Mutating a nanobody against a phage tail protein

The target is a phage tail protein from Dothideomycetes, possibly a single domain of it: MSQKKKPSGASEIPILFTIGGSRHELFIISTASSYSDITSEIATLAASSPNCTESLSKYKKAGEEKVTEIKVKWAATARDAKIWPTSTILTEDNTEAVLMMIEKSGGLGRDVFEVRLEGQKGE

The starting binder is a nanobody (VHH) of 126 residues: QVQLQESGGGLVAAGGSLRLSCAASGNFAFLLDAGWYRQAPGKERELVASIDLGGGTEYADSVKGRFTISRDNAKNTVYLAMASLKPEDTAVYYCAAQVIFRRGGNYAYIDDDKYWGQGTQVTVSS

Structure prediction before any mutation:
Amino acid sequence: MSQKKKPSGASEIPILFTIGGSRHELFIISTASSYSDITSEIATLAASSPNCTESLSKYKKAGEEKVTEIKVKWAATARDAKIWPTSTILTEDNTEAVLMMIEKSGGLGRDVFEVRLEGQKGE
Amino acid sequence: QVQLQESGGGLVAAGGSLRLSCAASGNFAFLLDAGWYRQAPGKERELVASIDLGGGTEYADSVKGRFTISRDNAKNTVYLAMASLKPEDTAVYYCAAQVIFRRGGNYAYIDDDKYWGQGTQVTVSS
């Protein structure tokens, strides 16, 4: 059996994130990504993606918003609600386990990052 | 520039087994949701089984327990293992998938269009 491993680590997975009701983007991350890698990429996309900036973009600059929370919304279709919560906060300590569960437990393409950014109080 | 190619169809006796394969090629990052559909003469195309990127599956009631969909993401290939075949399973089987494209860096998007294979005939004799 030939091994087809990526040079920098594990699998790549696509993740949808949302910010509030209308801002969103799809990005590709490695299952070996750190929490800081993920928050940095989301902040970059939030500042630059048409799907994140269209309604607010004329007042925002790249790098002005910082991620304050990533909440993983677990898709209910693959999970027993008596055991699984509806969401989990992503942290430095749990990022690897959370990405593994997204990839391997039926959530890939279905689990969503719900993101909050700095400056979102009362906004 | 995405192509889906089915293989593995043919003639089989009732009670037999077949394994269909659907290989995707072209310039894309991932197969997202993929599925097998079938169309018997005079009938509308119907979903047989689907599998999402993470391996979650759904099946038509008529094939539950007999058919198994699976995928190999490294090979961009989707499979349908068909067991305990019945004459009513006779149809042209089509693979279909949504795809995710990479757009610069780590950006991605999903093509609204579903891509379809050309179909492979499965005939189950009584």

Residues are numbered sequentially along each chain, not by an antibody scheme. The site takes in two stretches of target strand, Glu12 to Pro14 and Glu25 to Ile28, along with helix residues Glu41 and Leu45 and a loop bearing Leu108 and Arg110.

In the starting binder, Phe30 of CDR1 rests on target Glu12, Ile13, Pro14 and Ile28. From CDR2, Leu53 touches target Pro14 and Leu108, and Asp52 forms a salt bridge with target Arg110. In CDR3, Ile100 meets target Pro14, Arg102 pairs with target Glu12, and Asn106 and Ala108 make backbone hydrogen bonds to the backbone of target Ile28 and Leu26, respectively.

Every structure and binding outcome here is predicted by computation rather than measured. Each design is made from, and compared with, the best one so far, called the baseline.

Design 1. D33K outperforms the starting design in silico. This CDR1 position has no stable contact with the target as either aspartate or lysine, so the contacts do not explain the gain. Reversing the charge might act through longer-range electrostatics or through the shape of the binder's loops. Lys33 is carried forward.

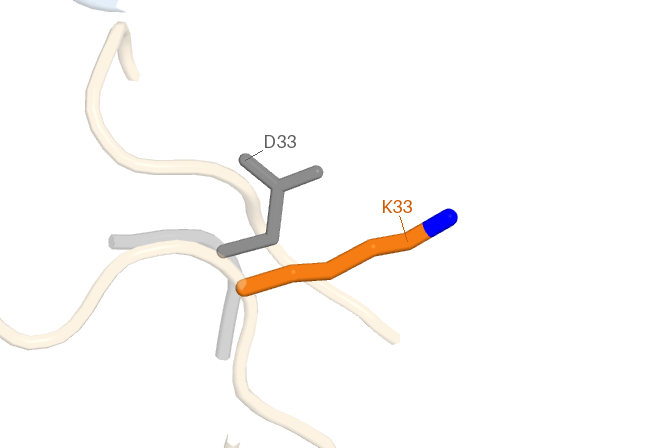
D33K, with no target residue near enough to draw; close-ups show the old side chain in gray, the new one in orange and target residues in blue. In every panel, a dashed line is a polar contact in that particular model; the text follows the consensus of the predictions, so the two can differ.

Design 2. A29M+Y107F is a poorer predicted binder than the baseline. In CDR1, Met29 lies against target Ile28, which alanine only grazed. In CDR3, Phe107 keeps the tyrosine's contacts with target Glu25 and Leu45 but trades target Phe27 for Ser49, while binder Ile110 gains contact with target Leu26. The added packing brings no net benefit. Losing a hydroxyl near a glutamate may be a cost, but the two mutations cannot be separated, and neither is kept.

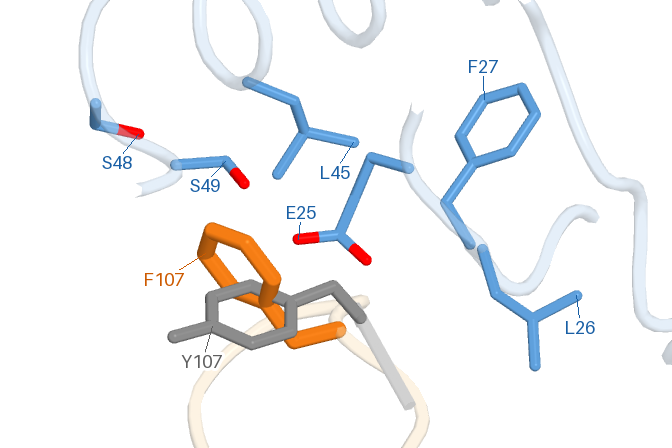
Y107F among target Glu25, Phe27, Leu45 and Ser49.

Design 3. With F30Y+A108M, predicted affinity is far lower. The binder can no longer be placed reliably, so only the old contacts offer clues. Tyrosine adds a polar hydroxyl where binder Phe30 covers a largely nonpolar patch. Methionine adds bulk where binder Ala108 fits against target Leu26 and Ile28, and could push the hydrogen-bonded backbones apart. Either might be responsible, and the baseline stands.

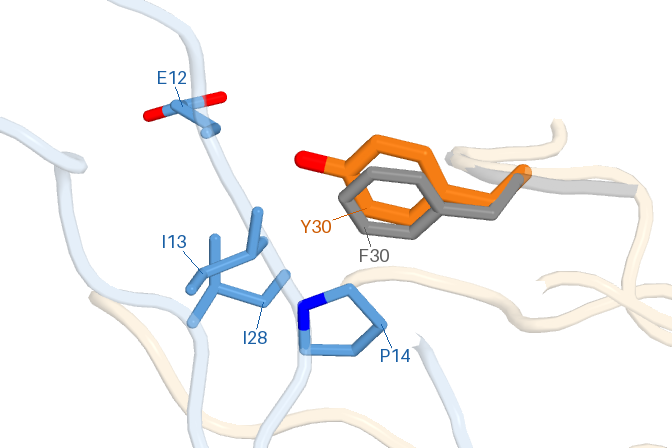
F30Y laid onto the earlier design's pose, with target Glu12, Ile13, Pro14 and Ile28.

Design 4. L53Y+N106I underperforms by a wide margin in silico and yields no dependable model of the complex. In the baseline, Leu53 of CDR2 sits against target Pro14 and Leu108, where a larger aromatic ring may not fit. Asn106 of CDR3 bonds to target Ile28 through its backbone, which isoleucine could in principle also do. This pair alone cannot locate the cause, and both mutations are dropped.

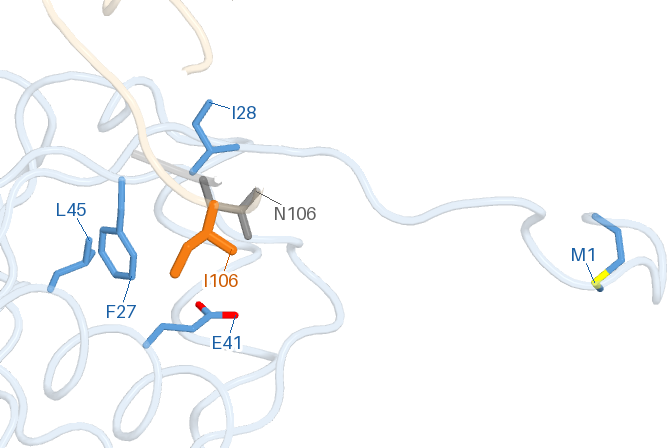
N106I beside target Phe27, Ile28, Glu41 and Leu45.

Design 5. F30N+G56A is expected to reduce affinity sharply. No convincing bound arrangement emerges. A small, polar asparagine probably cannot replace the binder's Phe30 ring over target Ile13, Pro14 and Ile28. Gly56 of CDR2 only brushes target Arg110, but glycine allows backbone shapes that alanine disfavors, so that mutation may contribute too. The baseline is unchanged.

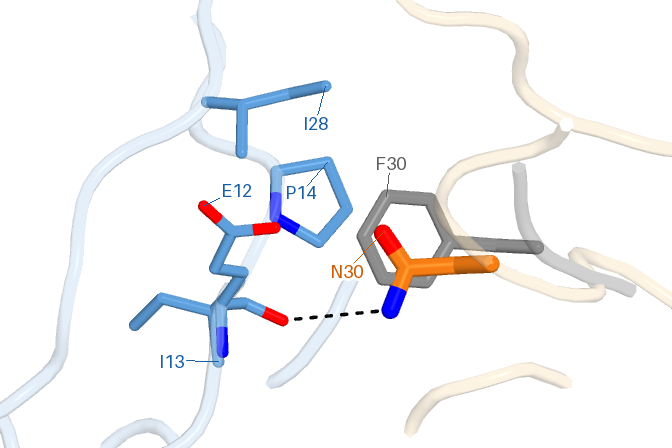
F30N with target Glu12, Ile13, Pro14 and Ile28.

Design 6. D52E+N106D is predicted to be harmful. In CDR2, the longer Glu52 preserves the salt bridge with target Arg110. Binder Asp106 keeps the backbone bond to target Ile28, but now sets a negative charge against target Glu41. Repulsion between the two carboxylates is a plausible cause, although a cost from D52E cannot be excluded. Neither is retained.

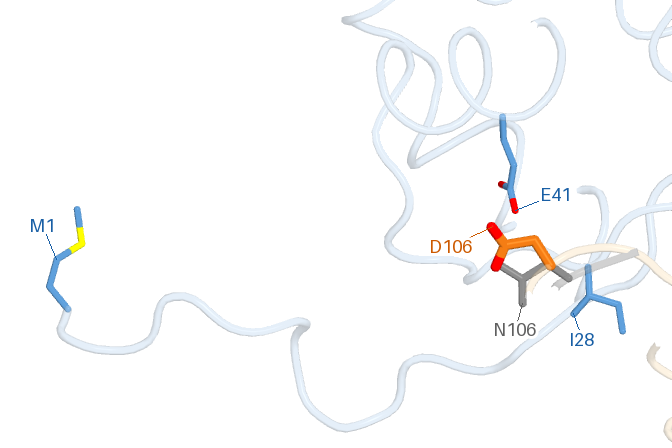
N106D near target Ile28 and Glu41.

Design 7. F101R+N106S gives a better predicted binder. Position 101 of CDR3 makes no lasting target contact before or after. Binder Ser106 retains the backbone bond to target Ile28 and now also touches and hydrogen-bonds to target Glu41, as suits a small hydroxyl donor beside a carboxylate. Next door, binder Tyr107 gains packing with target Ser49 and a hydrogen bond to its backbone. The visible changes cluster around the serine, but Arg101 may also contribute. Both mutations join the baseline.

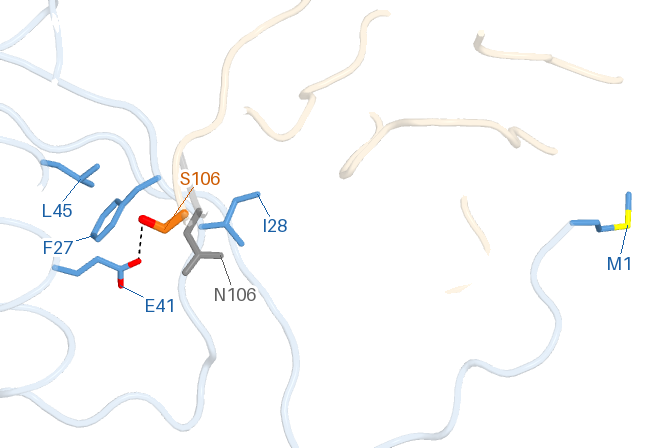
N106S with target Phe27, Ile28, Glu41 and Leu45.

Design 8. S106G lowers predicted affinity. Glycine still makes the backbone bond to target Ile28, but has no side chain to reach target Glu41, and both the hydrogen bond and the packing there disappear. This single mutation suggests that the serine's contact with the helix is useful, though glycine's flexibility may also loosen CDR3. Ser106 stays.

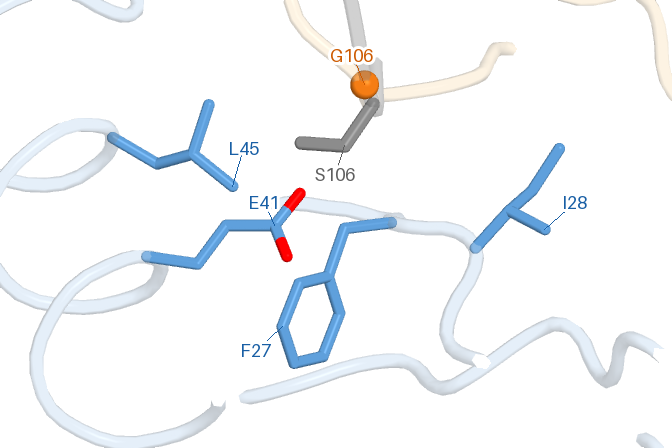
S106G beside target Phe27, Ile28, Glu41 and Leu45.

Design 9. Y107R is expected to enhance affinity. The binder's tyrosine lay against target Glu25, Leu45 and Ser49, with hydrogen bonds to target Ser48 and the Ser49 backbone. Arginine gives up the serine contacts, keeps the packing with Glu25 and Leu45, and adds a salt bridge to Glu25. Its hydrocarbon stem and charged tip appear well matched to a spot that offers both a leucine and an acid, enough to outweigh the lost hydrogen bonds. Arg107 enters the baseline.

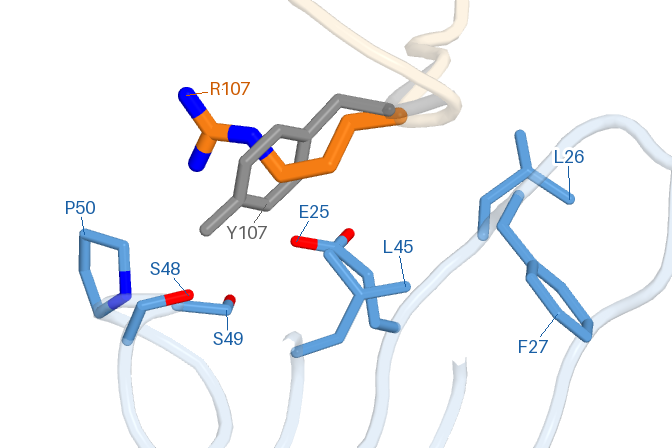
Y107R among target Glu25, Leu45, Ser48 and Ser49.

Design 10. D113N+K114L leaves predicted affinity about the same. Both positions lie late in CDR3, and neither engages the target consistently in either form. Removing one negative and one positive charge also preserves the binder's net charge, which may help explain the lack of effect. The baseline stays as it is.

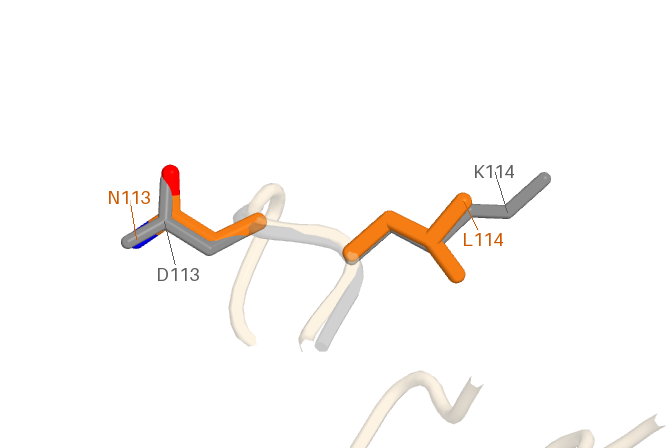
D113N+K114L, with no target residue close enough to show.

Design 11. S106R+R107Y is a far poorer predicted binder. Restoring tyrosine at binder position 107 recovers packing with target Ser49 but forfeits the salt bridge to target Glu25. Binder Arg106 forms its own salt bridge with target Glu41, yet the backbone bond to target Ile28 is lost. Design 9 implies that the reversion explains part of the drop, and disturbed backbone pairing may explain the rest. A new salt bridge has to be weighed against what it displaces. Both mutations are discarded.

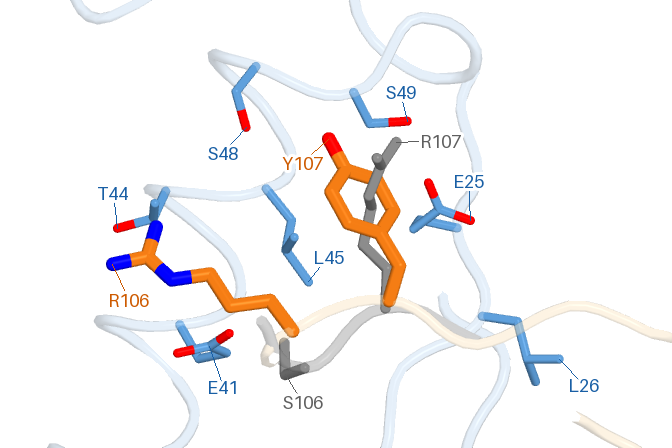
S106R+R107Y with target Glu25, Glu41, Leu45 and Ser49.

Design 12. D113N alone is predicted to be harmless, with no clear benefit. Neither the acid nor the amide at this CDR3 position holds a contact with the target, and the mutation is not adopted. Set beside design 1, this suggests that making the binder more positive does not help at every position.

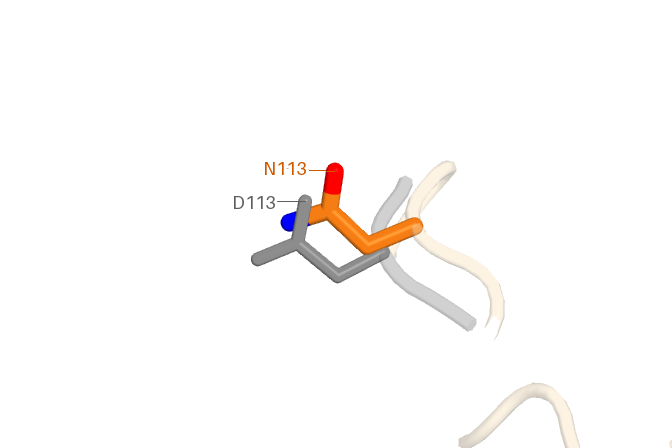
D113N, with no target residue within drawing range.

Design 13. A108R+Y109N falls far below the baseline in silico. The complex is too uncertain for new contacts to be read. Binder Ala108 sits close against target Leu26 and Ile28, whereas its CDR3 neighbor Tyr109 has only a glancing contact with Leu26. As in design 3, a long side chain at position 108 may crowd the paired backbones. Both designs carry a second mutation, however, so this remains an inference. Neither mutation is kept.

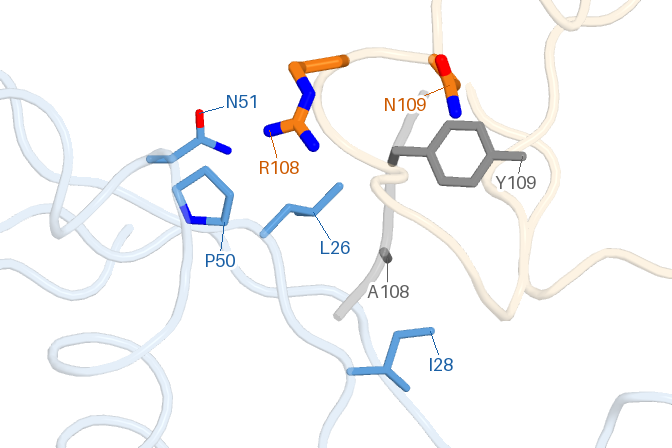
A108R+Y109N laid onto the earlier design's pose, with target Leu26, Ile28, Pro50 and Asn51.

Design 14. For S106I+A108G, predicted affinity is lower. Both backbone bonds to the target strand survive. Binder Ile106 touches target Glu41 and Leu45 but cannot supply the serine's hydrogen bond, and binder Gly108 loses the alanine's packing with target Leu26 and Ile28. Either loss could matter, and the baseline stands. Since isoleucine can be accommodated at position 106 here, L53Y becomes the likelier suspect in design 4, although the backgrounds differ.

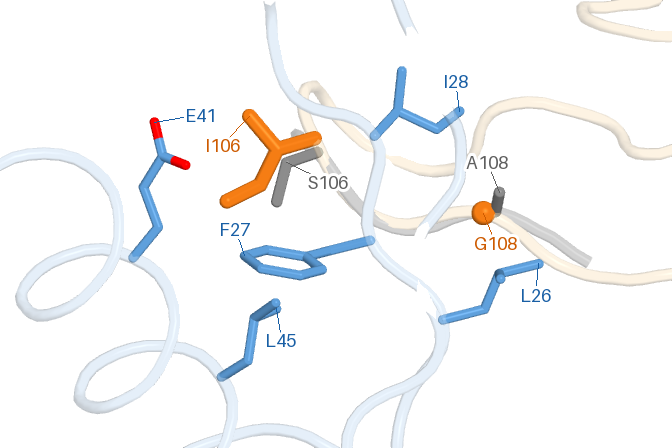
S106I+A108G beside target Leu26, Ile28, Glu41 and Leu45.

Design 15. K114L alone performs on a par with the baseline in silico. Like the lysine, leucine at this CDR3 position finds no regular partner on the target. Together with design 12, this argues against two opposing effects having cancelled in design 10. Lys114 remains.

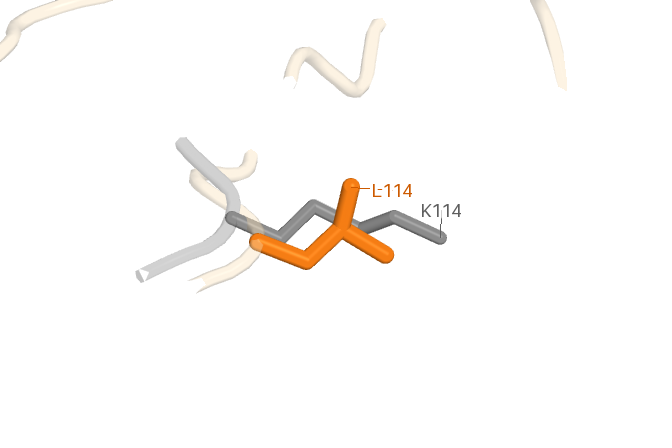
K114L, with no target residue near enough to appear.

Design 16. G55N makes no appreciable difference to predicted affinity. Although it shares CDR2 with the contacting residues Asp52 and Leu53, position 55 forms no persistent target contact as glycine or asparagine. The loop seems to have room for this side chain but gains nothing from it, so the baseline keeps glycine.

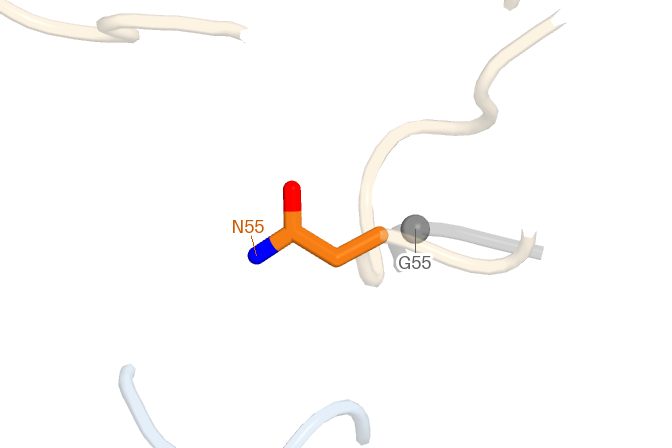
G55N, with no target residue close enough to draw.

Design 17. R102L is predicted to be very harmful. In the baseline, this CDR3 arginine forms a salt bridge with target Glu12 and leans on target Ile28. With leucine, no trustworthy binding position is found. The mutation stands alone, so the loss belongs to this position. Leucine offers nonpolar surface but lacks arginine's charge and reach, which suggests that the link to Glu12 helps anchor the loop. Arg102 is retained.

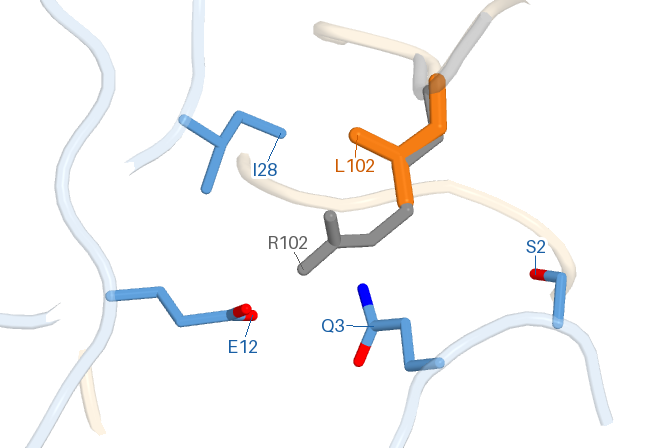
R102L laid onto the earlier design's pose, with target Ser2, Gln3, Glu12 and Ile28.

Design 18. G104S+D112P is predicted to be roughly neutral. Neither CDR3 position is in sustained contact with the target, before or after. Removing a glycine and adding a proline both restrict a backbone, but here the pair brings no evident gain or penalty, and it is not carried forward.

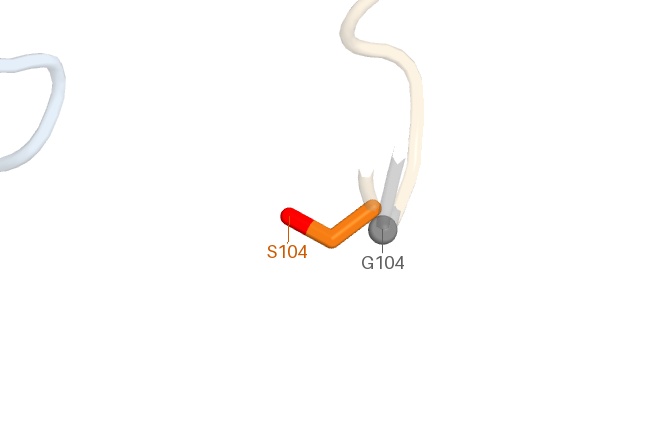
G104S, with no target residue near enough to show.

The best design overall is design 9, which carries D33K+F101R+N106S+Y107R: QVQLQESGGGLVAAGGSLRLSCAASGNFAFLLKAGWYRQAPGKERELVASIDLGGGTEYADSVKGRFTISRDNAKNTVYLAMASLKPEDTAVYYCAAQVIRRRGGSRAYIDDDKYWGQGTQVTVSS

It is a far better predicted binder than the starting nanobody, and its interface is modelled with moderate confidence.

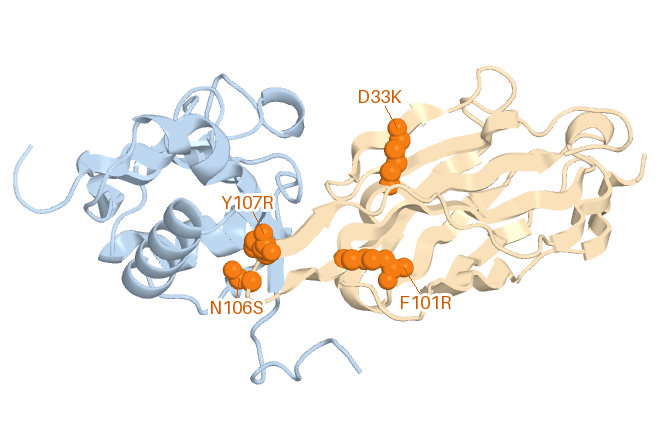
The whole final complex, with the target in pale blue, the binder in pale orange and the side chains that differ from the start as orange spheres.

Against this target, the predictions favor a CDR3 that pairs its backbone with target Leu26 and Ile28 and offers partners to the surrounding glutamates. That means arginine at binder position 102 for target Glu12, serine at 106 for target Glu41, and arginine at 107 for target Glu25 and Leu45. Single mutations support each of these choices. At binder position 108, alanine appears to provide packing without crowding.

The favored design also covers the nonpolar patch around target Pro14 with the binder's aromatic Phe30 and aliphatic Leu53 and Ile100. It holds the target loop through a salt bridge from binder Asp52 to target Arg110 and a backbone bond from binder Gly54 to target Leu108. The evidence here comes from contacts and, for some positions, paired mutations, so it is less direct. Lysine is preferred to aspartate at binder position 33 for reasons the contacts do not reveal, while the mutations tried at 55, 104 and 112 to 114 matter little.

The predictions argue against losing the binder's Arg102 or trading away Ser106 or Arg107. More tentatively, they disfavor polar groups at binder position 30, extra bulk at 53 or 108, a negative charge facing target Glu41, and any side-chain contact gained at the expense of backbone pairing.